The target is an ATP-grasp domain-containing protein from Bacillales.

Target sequence: MIQRGIHLLKYKGRLIDLRVMVQKNVKGKWEPTGEIGRIGHHAKFVTNVCKGGTSKPVELLLETKVDDRKAFKQKLRRLGLQTAYQLNRTFKSLNEIGMDVGVDRNLKLWIIEVNTRPAIYGFKSLRDKSIYKKISRYQKRYAKR

Starting minibinder: MSDLILDRPRLTLLIDVDSPDGLYYATVYDSDDPERYVEVAARSLDAILAKAIEVAVEELRRSR

Folding the sequences together gives this model.
């Protein structure tokens, strides 16, 4: 894995990142709709991009590394909202993003990729099925336009 | 107008979003060449996001 001076967290010896979904709701407001951890999935600028990597709850990948998991997830959501707002100023018809976030060993966050056509399959693996259902429902609404 | 004209891109960035001293850095990569990139800096999270996006859009146009 190519790291540009960034020591990304690992889970059981494999590099991880976090996917944050942010989608426009029916009122036209940006809303963070889900977060998921990914093992072995990396942005293209790093070598060995792994298609179809394993998905896990964010809390599982962070385990004991983060004392305040709620605050950490809120930070991810705020970052996703800020990113969606800025992209929407350039891409006026944008309805959703998938933001990929790296976490280093000091728990510092790095945006490593923003996808305006995000795949959502990984969210099916979460025990909370309402997350995938919501994300999918939002996507289906955009497709009808 | 539809975003379909813009080819709704995947943006490959590396943005420091937790700067402890309020100076934020971003590296904006060319989508096809990882050895081509532009580095930018700004004094707030909103500013570095906006600047990185602007550079990324400009890079897409220039590479065509």
């Amino acid at each position: 894995m190519i790291q540009r001076g960034i020591h990304l967290l690992k889970y059981k010896g494999r590099l991880i990142d976090l996917r944050v979904m942010v989608q426009k709701n029916v009122k036209g407001k940006w809303e963070p709709t889900g977060e998921i951890g990914r093992i072995g999935h990396h942005a293209k600028f790093v070598t060995n991009v792994c298609k179809g990597g394993t998905s896990k709850p964010v809390e599982l990948l962070l385990e004991t590394k983060v004392d305040d998991r709620k605050a950490f997830k809120q930070k991810l959501r705020r970052l996703g909202l800020q990113t969606a707002y800025q992209l929407n100023r350039t891409f006026k018809s944008l309805n959703e993003i998938g933001m990929d976030v790296g976490v280093d060993r000091n728990l510092k966050l790095w945006i490593i990729e923003v996808n305006t056509r995000p795949a959502i399959y990984g969210f099916k693996s979460l025990r909370d099925k309402s997350i995938y259902k919501k994300i999918s429902r939002y996507q289906k609404r955009y497709a009808k336009r | 107008m539809s975003d379909l004209i813009l080819d709704r891109p995947r943006l490959t960035l590396l943005i420091d979003v937790d700067s402890p001293d309020g100076l934020y850095y971003a590296t904006v990569y060319d989508s096809d060449d990882p050895e081509r990139y532009v580095e930018v800096a700004a004094r707030s999270l909103d500013a570095i996001l906006a600047k990185a996006i602007e550079v990324a859009v400009e890079e897409l146009r220039r590479s065509r």

Nothing here is measured in a lab: every structure and outcome is a computational prediction.

## Step 1: S2A+I15L+P34G

Binder I15, on the first strand, rests against target I111 and shares a backbone hydrogen bond with it. Loop residues S2 and P34 have no lasting target contacts. Would this variant bind more weakly than the starting design, or more strongly?

Probably neither; the predictions are roughly equal, so the start remains the incumbent. L15 loses the packing but keeps the backbone bond, which may be enough.

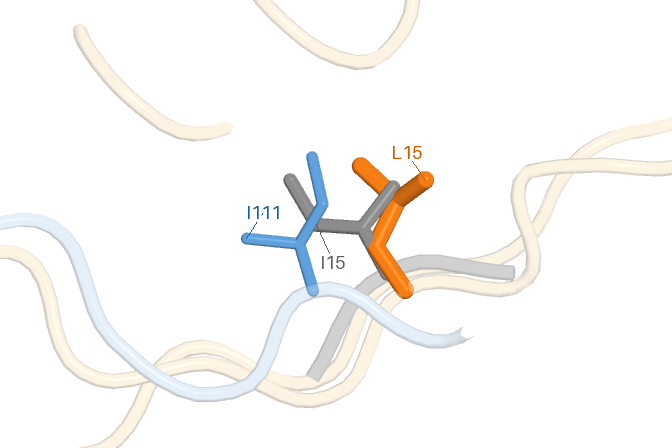
I15L beside target I111, with the old side chain gray, the new one orange and the target blue. Only one of the repeated predictions is pictured each time, with dashes for its possible hydrogen bonds; the text counts only contacts that most of the models share.

## Step 2: T12V

The binder's first-strand T12 touches target F45. How does T12V affect predicted binding?

Negatively, so the swap is dropped. Valine still meets F45, but the binder shifts, and its R8 and P9 lose their backbone hydrogen bonds to target T116. New packing by binder L4 and L6 apparently cannot compensate.

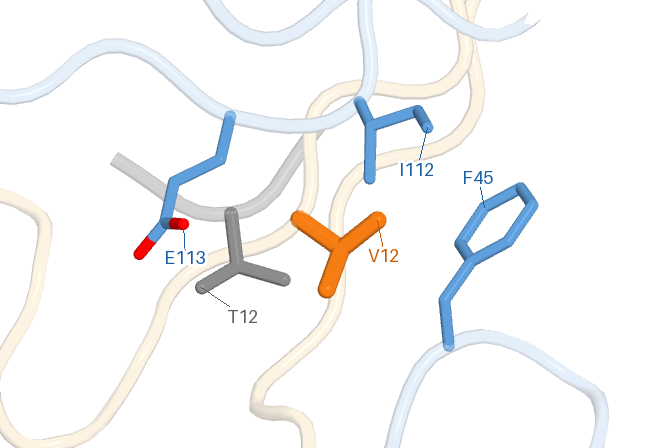
T12V with target F45, I112 and E113.

## Step 3: R8K+L14N+Y29M+Y37P

Binder loop residue R8 contacts target T116. On the strands, L14 lies against target I6 and W110, Y29 meets target F45, and Y37 grazes target R4. Is predicted binding worse or better with these swaps?

Far worse, and the incumbent stays. The variant has no reliable placement. Lost hydrophobic contact or a strand disrupted by proline could each contribute.

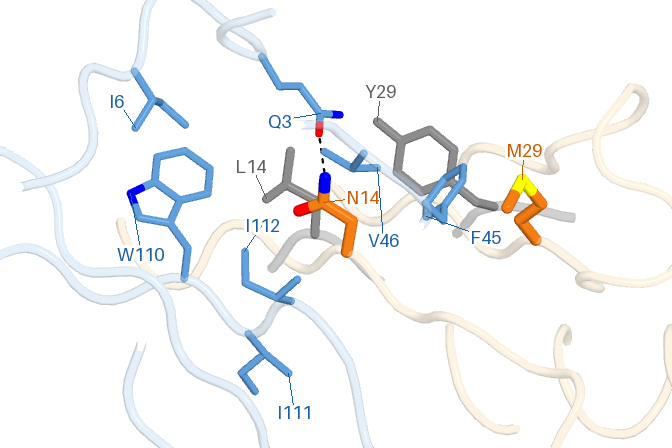
L14N+Y29M near target I6, F45 and W110.

## Step 4: D18M

Binder loop residue D18 forms a salt bridge with target K75, touches target K108 and hydrogen-bonds to the backbone of target L109. Would you expect D18M to loosen the binder's hold?

Yes, the modelled hold loosens greatly, leaving no dependable pose, and the swap is discarded. Uncharged methionine probably suits the two lysines poorly.

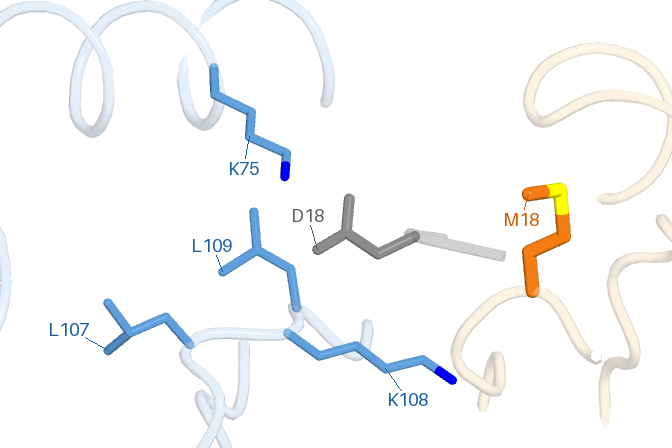
D18M overlaid on the earlier pose, near target K75, K108 and L109.

## Step 5: L6V+I15L+V17T

In the binder's loops, L6 touches target F91 and V17 nestles among target L79, L109 and I111. Binder I15 pairs with target I111. Do these swaps reduce predicted binding?

No, they increase it greatly, making this the incumbent. T17 keeps valine's packing and adds two hydrogen bonds to target L109's backbone. L15 retains its contacts, while V6 leaves F91. Threonine's valine-like shape and added hydroxyl may help, but no swap is isolated.

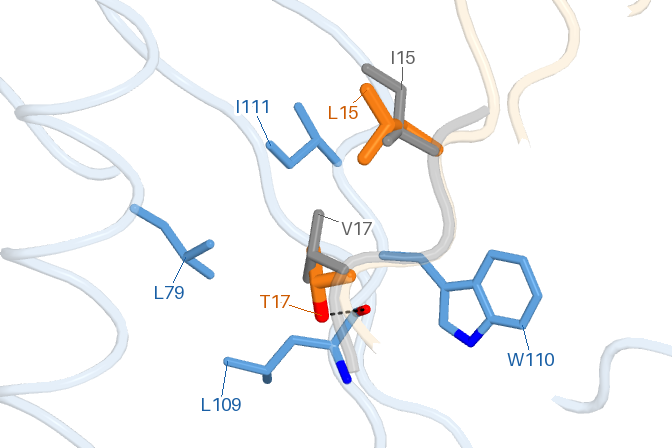
V17T+I15L with target L79, L109, W110 and I111.

## Step 6: L14R

Binder L14 covers target I6 and W110. Would the L14R variant bind more weakly than the incumbent, or more strongly?

Far more weakly, by prediction, so it is rejected. No trustworthy pose emerges, probably because a long, charged side chain fits this hydrophobic patch badly.

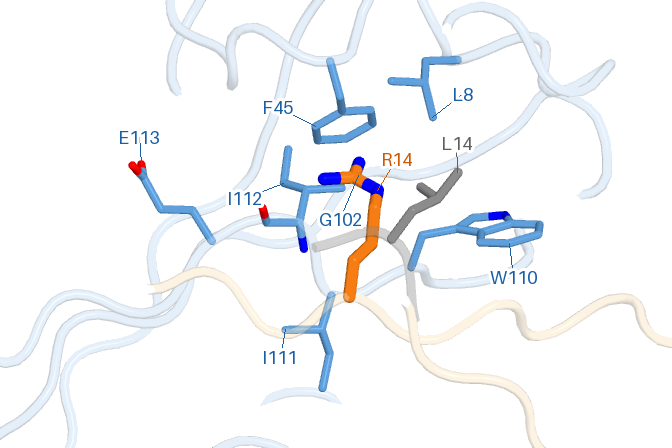
L14R overlaid on the earlier pose, near target F45, W110 and I112.

## Step 7: L4I+P9K+T12I+L13Y

In the binder's opening loop, L4 has no regular partner, while P9 touches target F91 and hydrogen-bonds to target T116. On the first strand, T12 meets target F45 and L13 pairs with target I112. What happens to predicted binding?

It falls sharply, and the incumbent stands. I12 adds contact with target E113, and Y13 with target I111 and V114, but K9 only brushes target N115 and T116. Losing the loop's anchor may outweigh the extra packing.

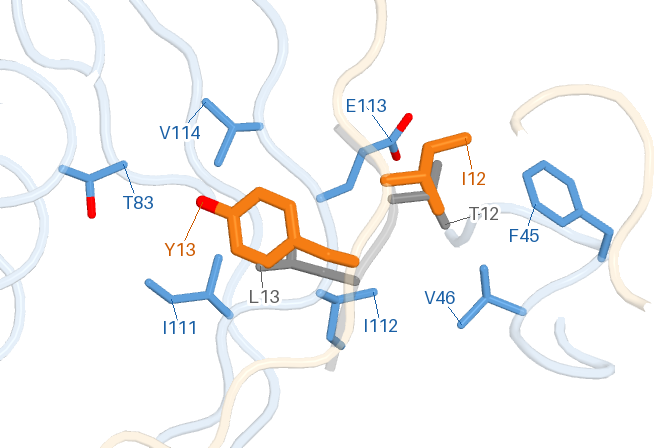
L13Y+T12I near target F45, I111, E113 and V114.

## Step 8: P9Q+E35Y+I53Y+V57W

Binder P9 and helix residue V57 both touch target F91. I53, also helical, meets target Q86 and L87, while loop residue E35 has no stable contact. Is binding expected to be worse or better?

Much worse, with no credible pose, so nothing is kept. Two large aromatics may crowd the helix's contact face.

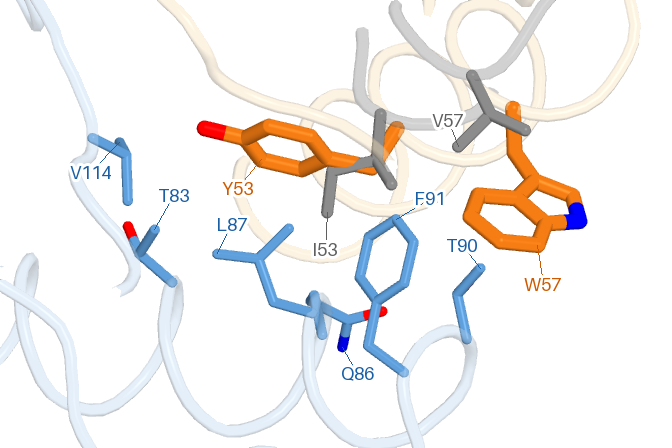
I53Y+V57W near target Q86, L87, T90 and F91.

## Step 9: D16G+Y37L+L49R+V57F

The binder's first-strand D16 touches target W110 and forms a salt bridge with target K108, and Y37 skims target R4. On the helix, L49 meets target Q82, T83 and Q86, and V57 meets target F91. Should these swaps loosen the hold?

Yes, the computed hold is far looser, and the incumbent remains. The pose is uncertain; a more flexible strand or bulkier helix face might be responsible.

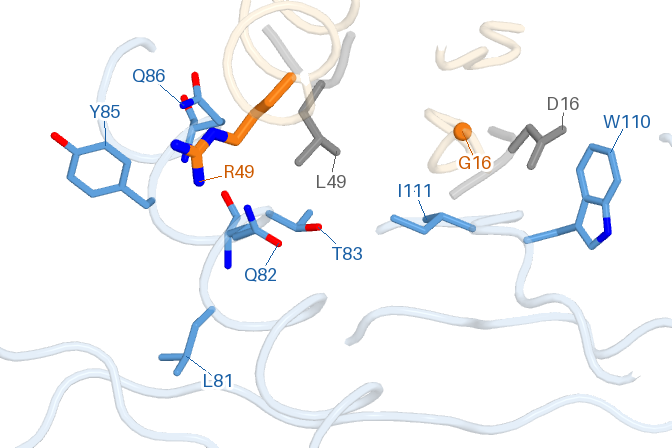
L49R+D16G overlaid on the earlier pose, near target Q82, Q86 and W110.

## Step 10: T12W+L15W+Y29D

Binder T12 and Y29 share target F45, Y29 also hydrogen-bonds to target R4, and L15 lies along target I111. Does this combination reduce predicted binding?

Yes, severely, and it is set aside without a convincing pose. Two tryptophans may obstruct the pairing of binder and target strands.

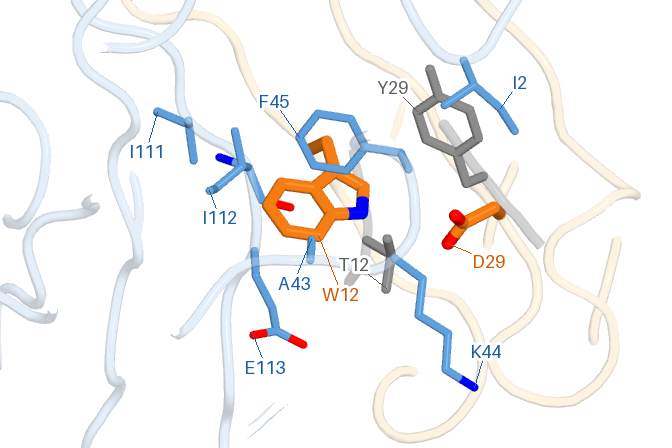
T12W+Y29D overlaid on the earlier pose, near target K44, F45 and E113.

## Step 11: L14N+D46N+I53V

Binder L14 sits on target I6 and W110. On the helix, D46 hydrogen-bonds to target Q82 and I53 touches target Q86 and L87. Would this variant bind more weakly or more strongly?

Much more weakly, the prediction suggests, so the incumbent stays. Placement is unreliable. As in steps 3 and 6, a polar residue at binder position 14 is a plausible cause.

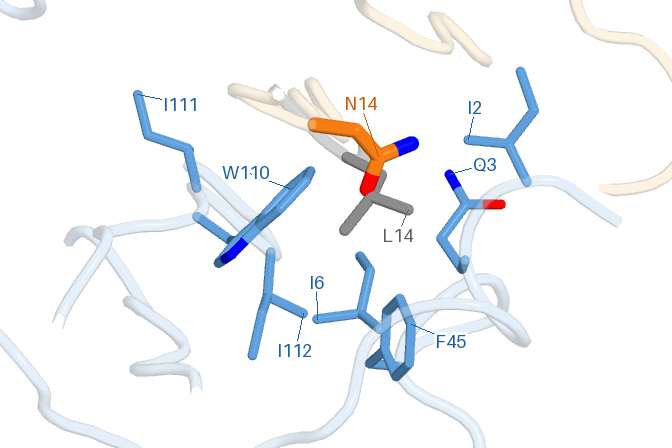
L14N near target Q3, I6 and W110.

## Step 12: L4A+E39W+I53L

Binder L4 lacks a steady partner, third-strand E39 forms a salt bridge with target R4, and I53 rests on target Q86 and L87. How is modelled binding affected?

Very negatively, and the swaps are dropped. With no clear pose, the lost charge and the reshaped helix side chain both remain suspects.

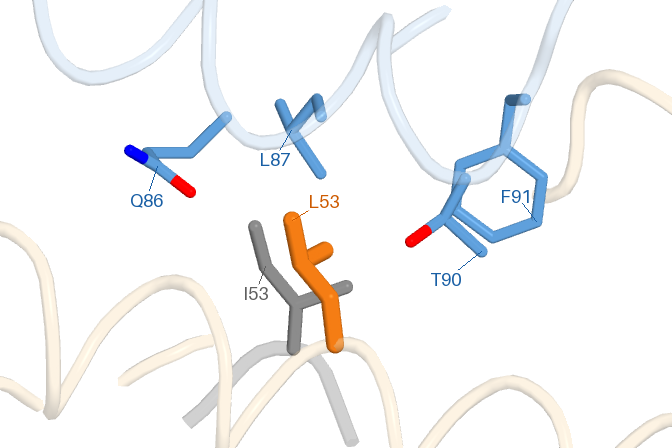
I53L with target Q86, L87, T90 and F91.

## Step 13: T17I+Y29Q+Y37E+L49A

Binder T17 hydrogen-bonds to target L109, Y29 contacts target R4 and F45, Y37 grazes that same arginine, and L49 meets target Q82, T83 and Q86. Is predicted binding worse or better?

Far worse, with no settled placement, and the incumbent holds. Removing threonine's hydroxyl and shrinking a helix contact could both matter.

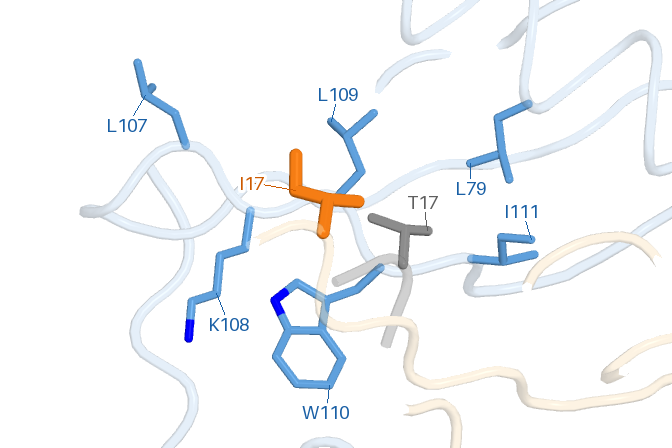
T17I near target L79, L109 and I111.

## Step 14: T17Y+T27Y+S31W+P34I

Binder T17 fits among target L79, L109 and I111. Second-strand T27 lightly touches target R4, P34 brushes target K44, and loop residue S31 has no consistent contact. Would you expect a looser hold?

Yes, the predicted hold is much looser, and nothing carries forward. The pose is unresolved, but tyrosine may be too large for threonine's niche.

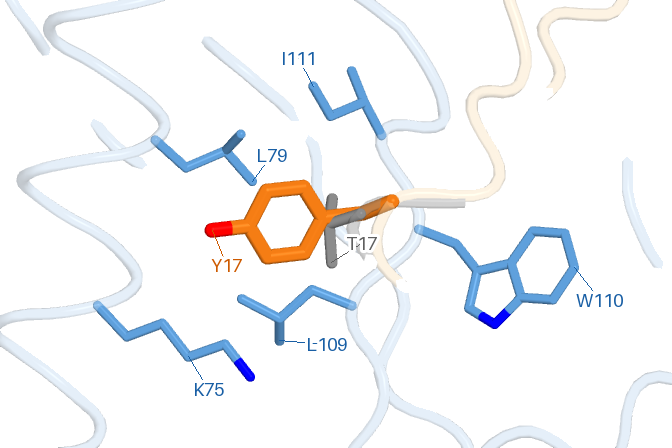
T17Y near target K75, L79, L109 and I111.

## Step 15: R8Y+P9V+T12V+D16P

Binder R8 and P9 contact target F91 and T116, with R8 near the likewise positive target R117. T12 touches target F45, and D16 engages target K108 and W110. Do these swaps reduce predicted binding?

No, they increase it, giving a new incumbent. Y8 lies against target N115 and R117, and V9 adds a backbone-to-backbone bond with T116. P16 keeps W110, binder D18 takes over the K108 salt bridge, and V12 only grazes target I112. Less repulsion and extended backbone pairing may explain the gain, even though T12V alone is unfavorable in step 2.

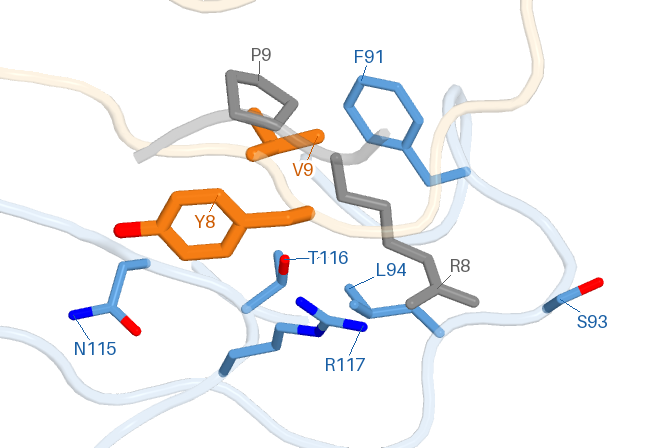
P9V+R8Y near target F91, N115, T116 and R117.

## Step 16: S19P

Binder loop residue S19 makes no persistent target contact. Would S19P bind more weakly than the incumbent, or more strongly?

More strongly, by prediction, and it becomes the incumbent. P19 has no steady contact either, though binder L60 now reaches target F91. Proline may stiffen the loop, but local contacts do not explain the gain.

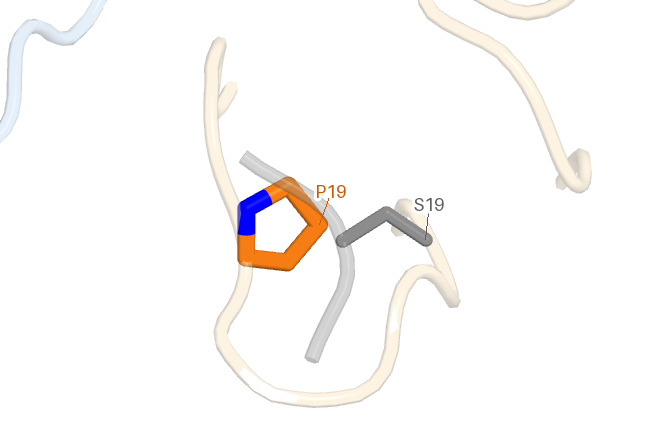
S19P, with no target residue near enough to draw.

## Step 17: D18T+Y29V+D46E+L49T

Binder D18 pairs with target K108 and Y29 touches target M1. D46 hydrogen-bonds to target Q82 and Q86, while L49 rests on both and on target T83. How does computed binding respond?

It drops steeply, and the incumbent stays. No pose is dependable. Losing D18's charge would echo step 4, though the other swaps may contribute.

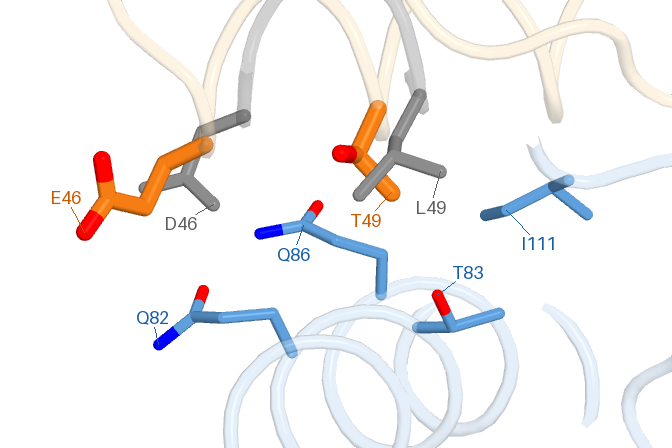
L49T+D46E near target Q82, T83 and Q86.

## Step 18: P16L+T17V+P34G

Binder P16 touches target W110, T17 hydrogen-bonds to target L109, and P34 skims target F45. Is predicted binding worse or better?

Neither; it is about unchanged, so the incumbent remains. L16 keeps W110, and V17 keeps threonine's packing and backbone bond. Binder D18 switches its salt bridge to target K75. The hydroxyl seems dispensable here, which cautions against crediting it alone for step 5.

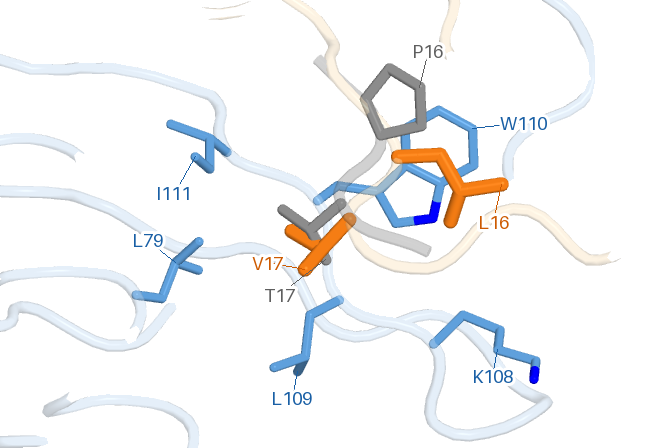
T17V+P16L near target L79, L109, W110 and I111.

## What the target wants

The best design comes from step 16, carries L6V+R8Y+P9V+T12V+I15L+D16P+V17T+S19P, and is predicted to bind far better than the start.

Final sequence: MSDLIVDYVRLVLLLPTDPPDGLYYATVYDSDDPERYVEVAARSLDAILAKAIEVAVEELRRSR

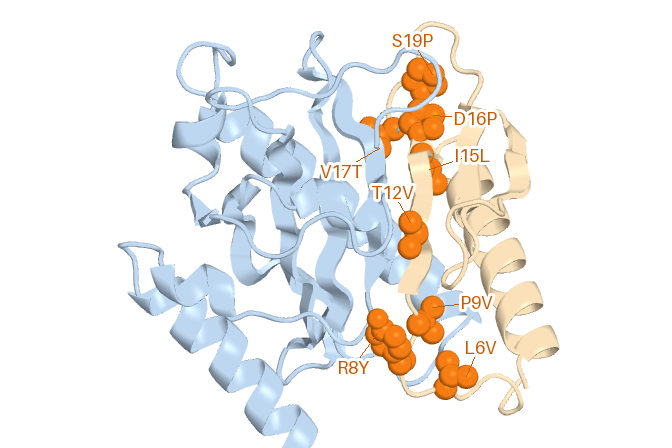
The final complex, with the target pale blue, the binder pale orange and side chains changed from the start as orange spheres.

The predictions favor a binder whose residues 9, 11, 13, 15 and 17 pair, backbone to backbone, with the target stretch from L109 to T116. Along it, they favor hydrophobic leucine at binder position 14 against target I6 and W110, compact threonine or valine at 17, and aspartate at 18 near target K75 and K108, followed by proline at 19. Single swaps support the choices at 14, 18 and 19.

Less directly, they favor binder Y8 beside target R117 and V9 against target F91. Binder D7 and R10 supply salt bridges to target R117 and E113, respectively. On the binder's helix, hydrogen-bonding D46 and aliphatic L49, I53 and L60 cover the target surface from Q82 to F91.

The predictions disfavor polar or charged residues at binder position 14 and loss of the acid at 18. Large aromatics at 12, 15, 17, 53 and 57 also look risky, although that evidence comes only from combined swaps.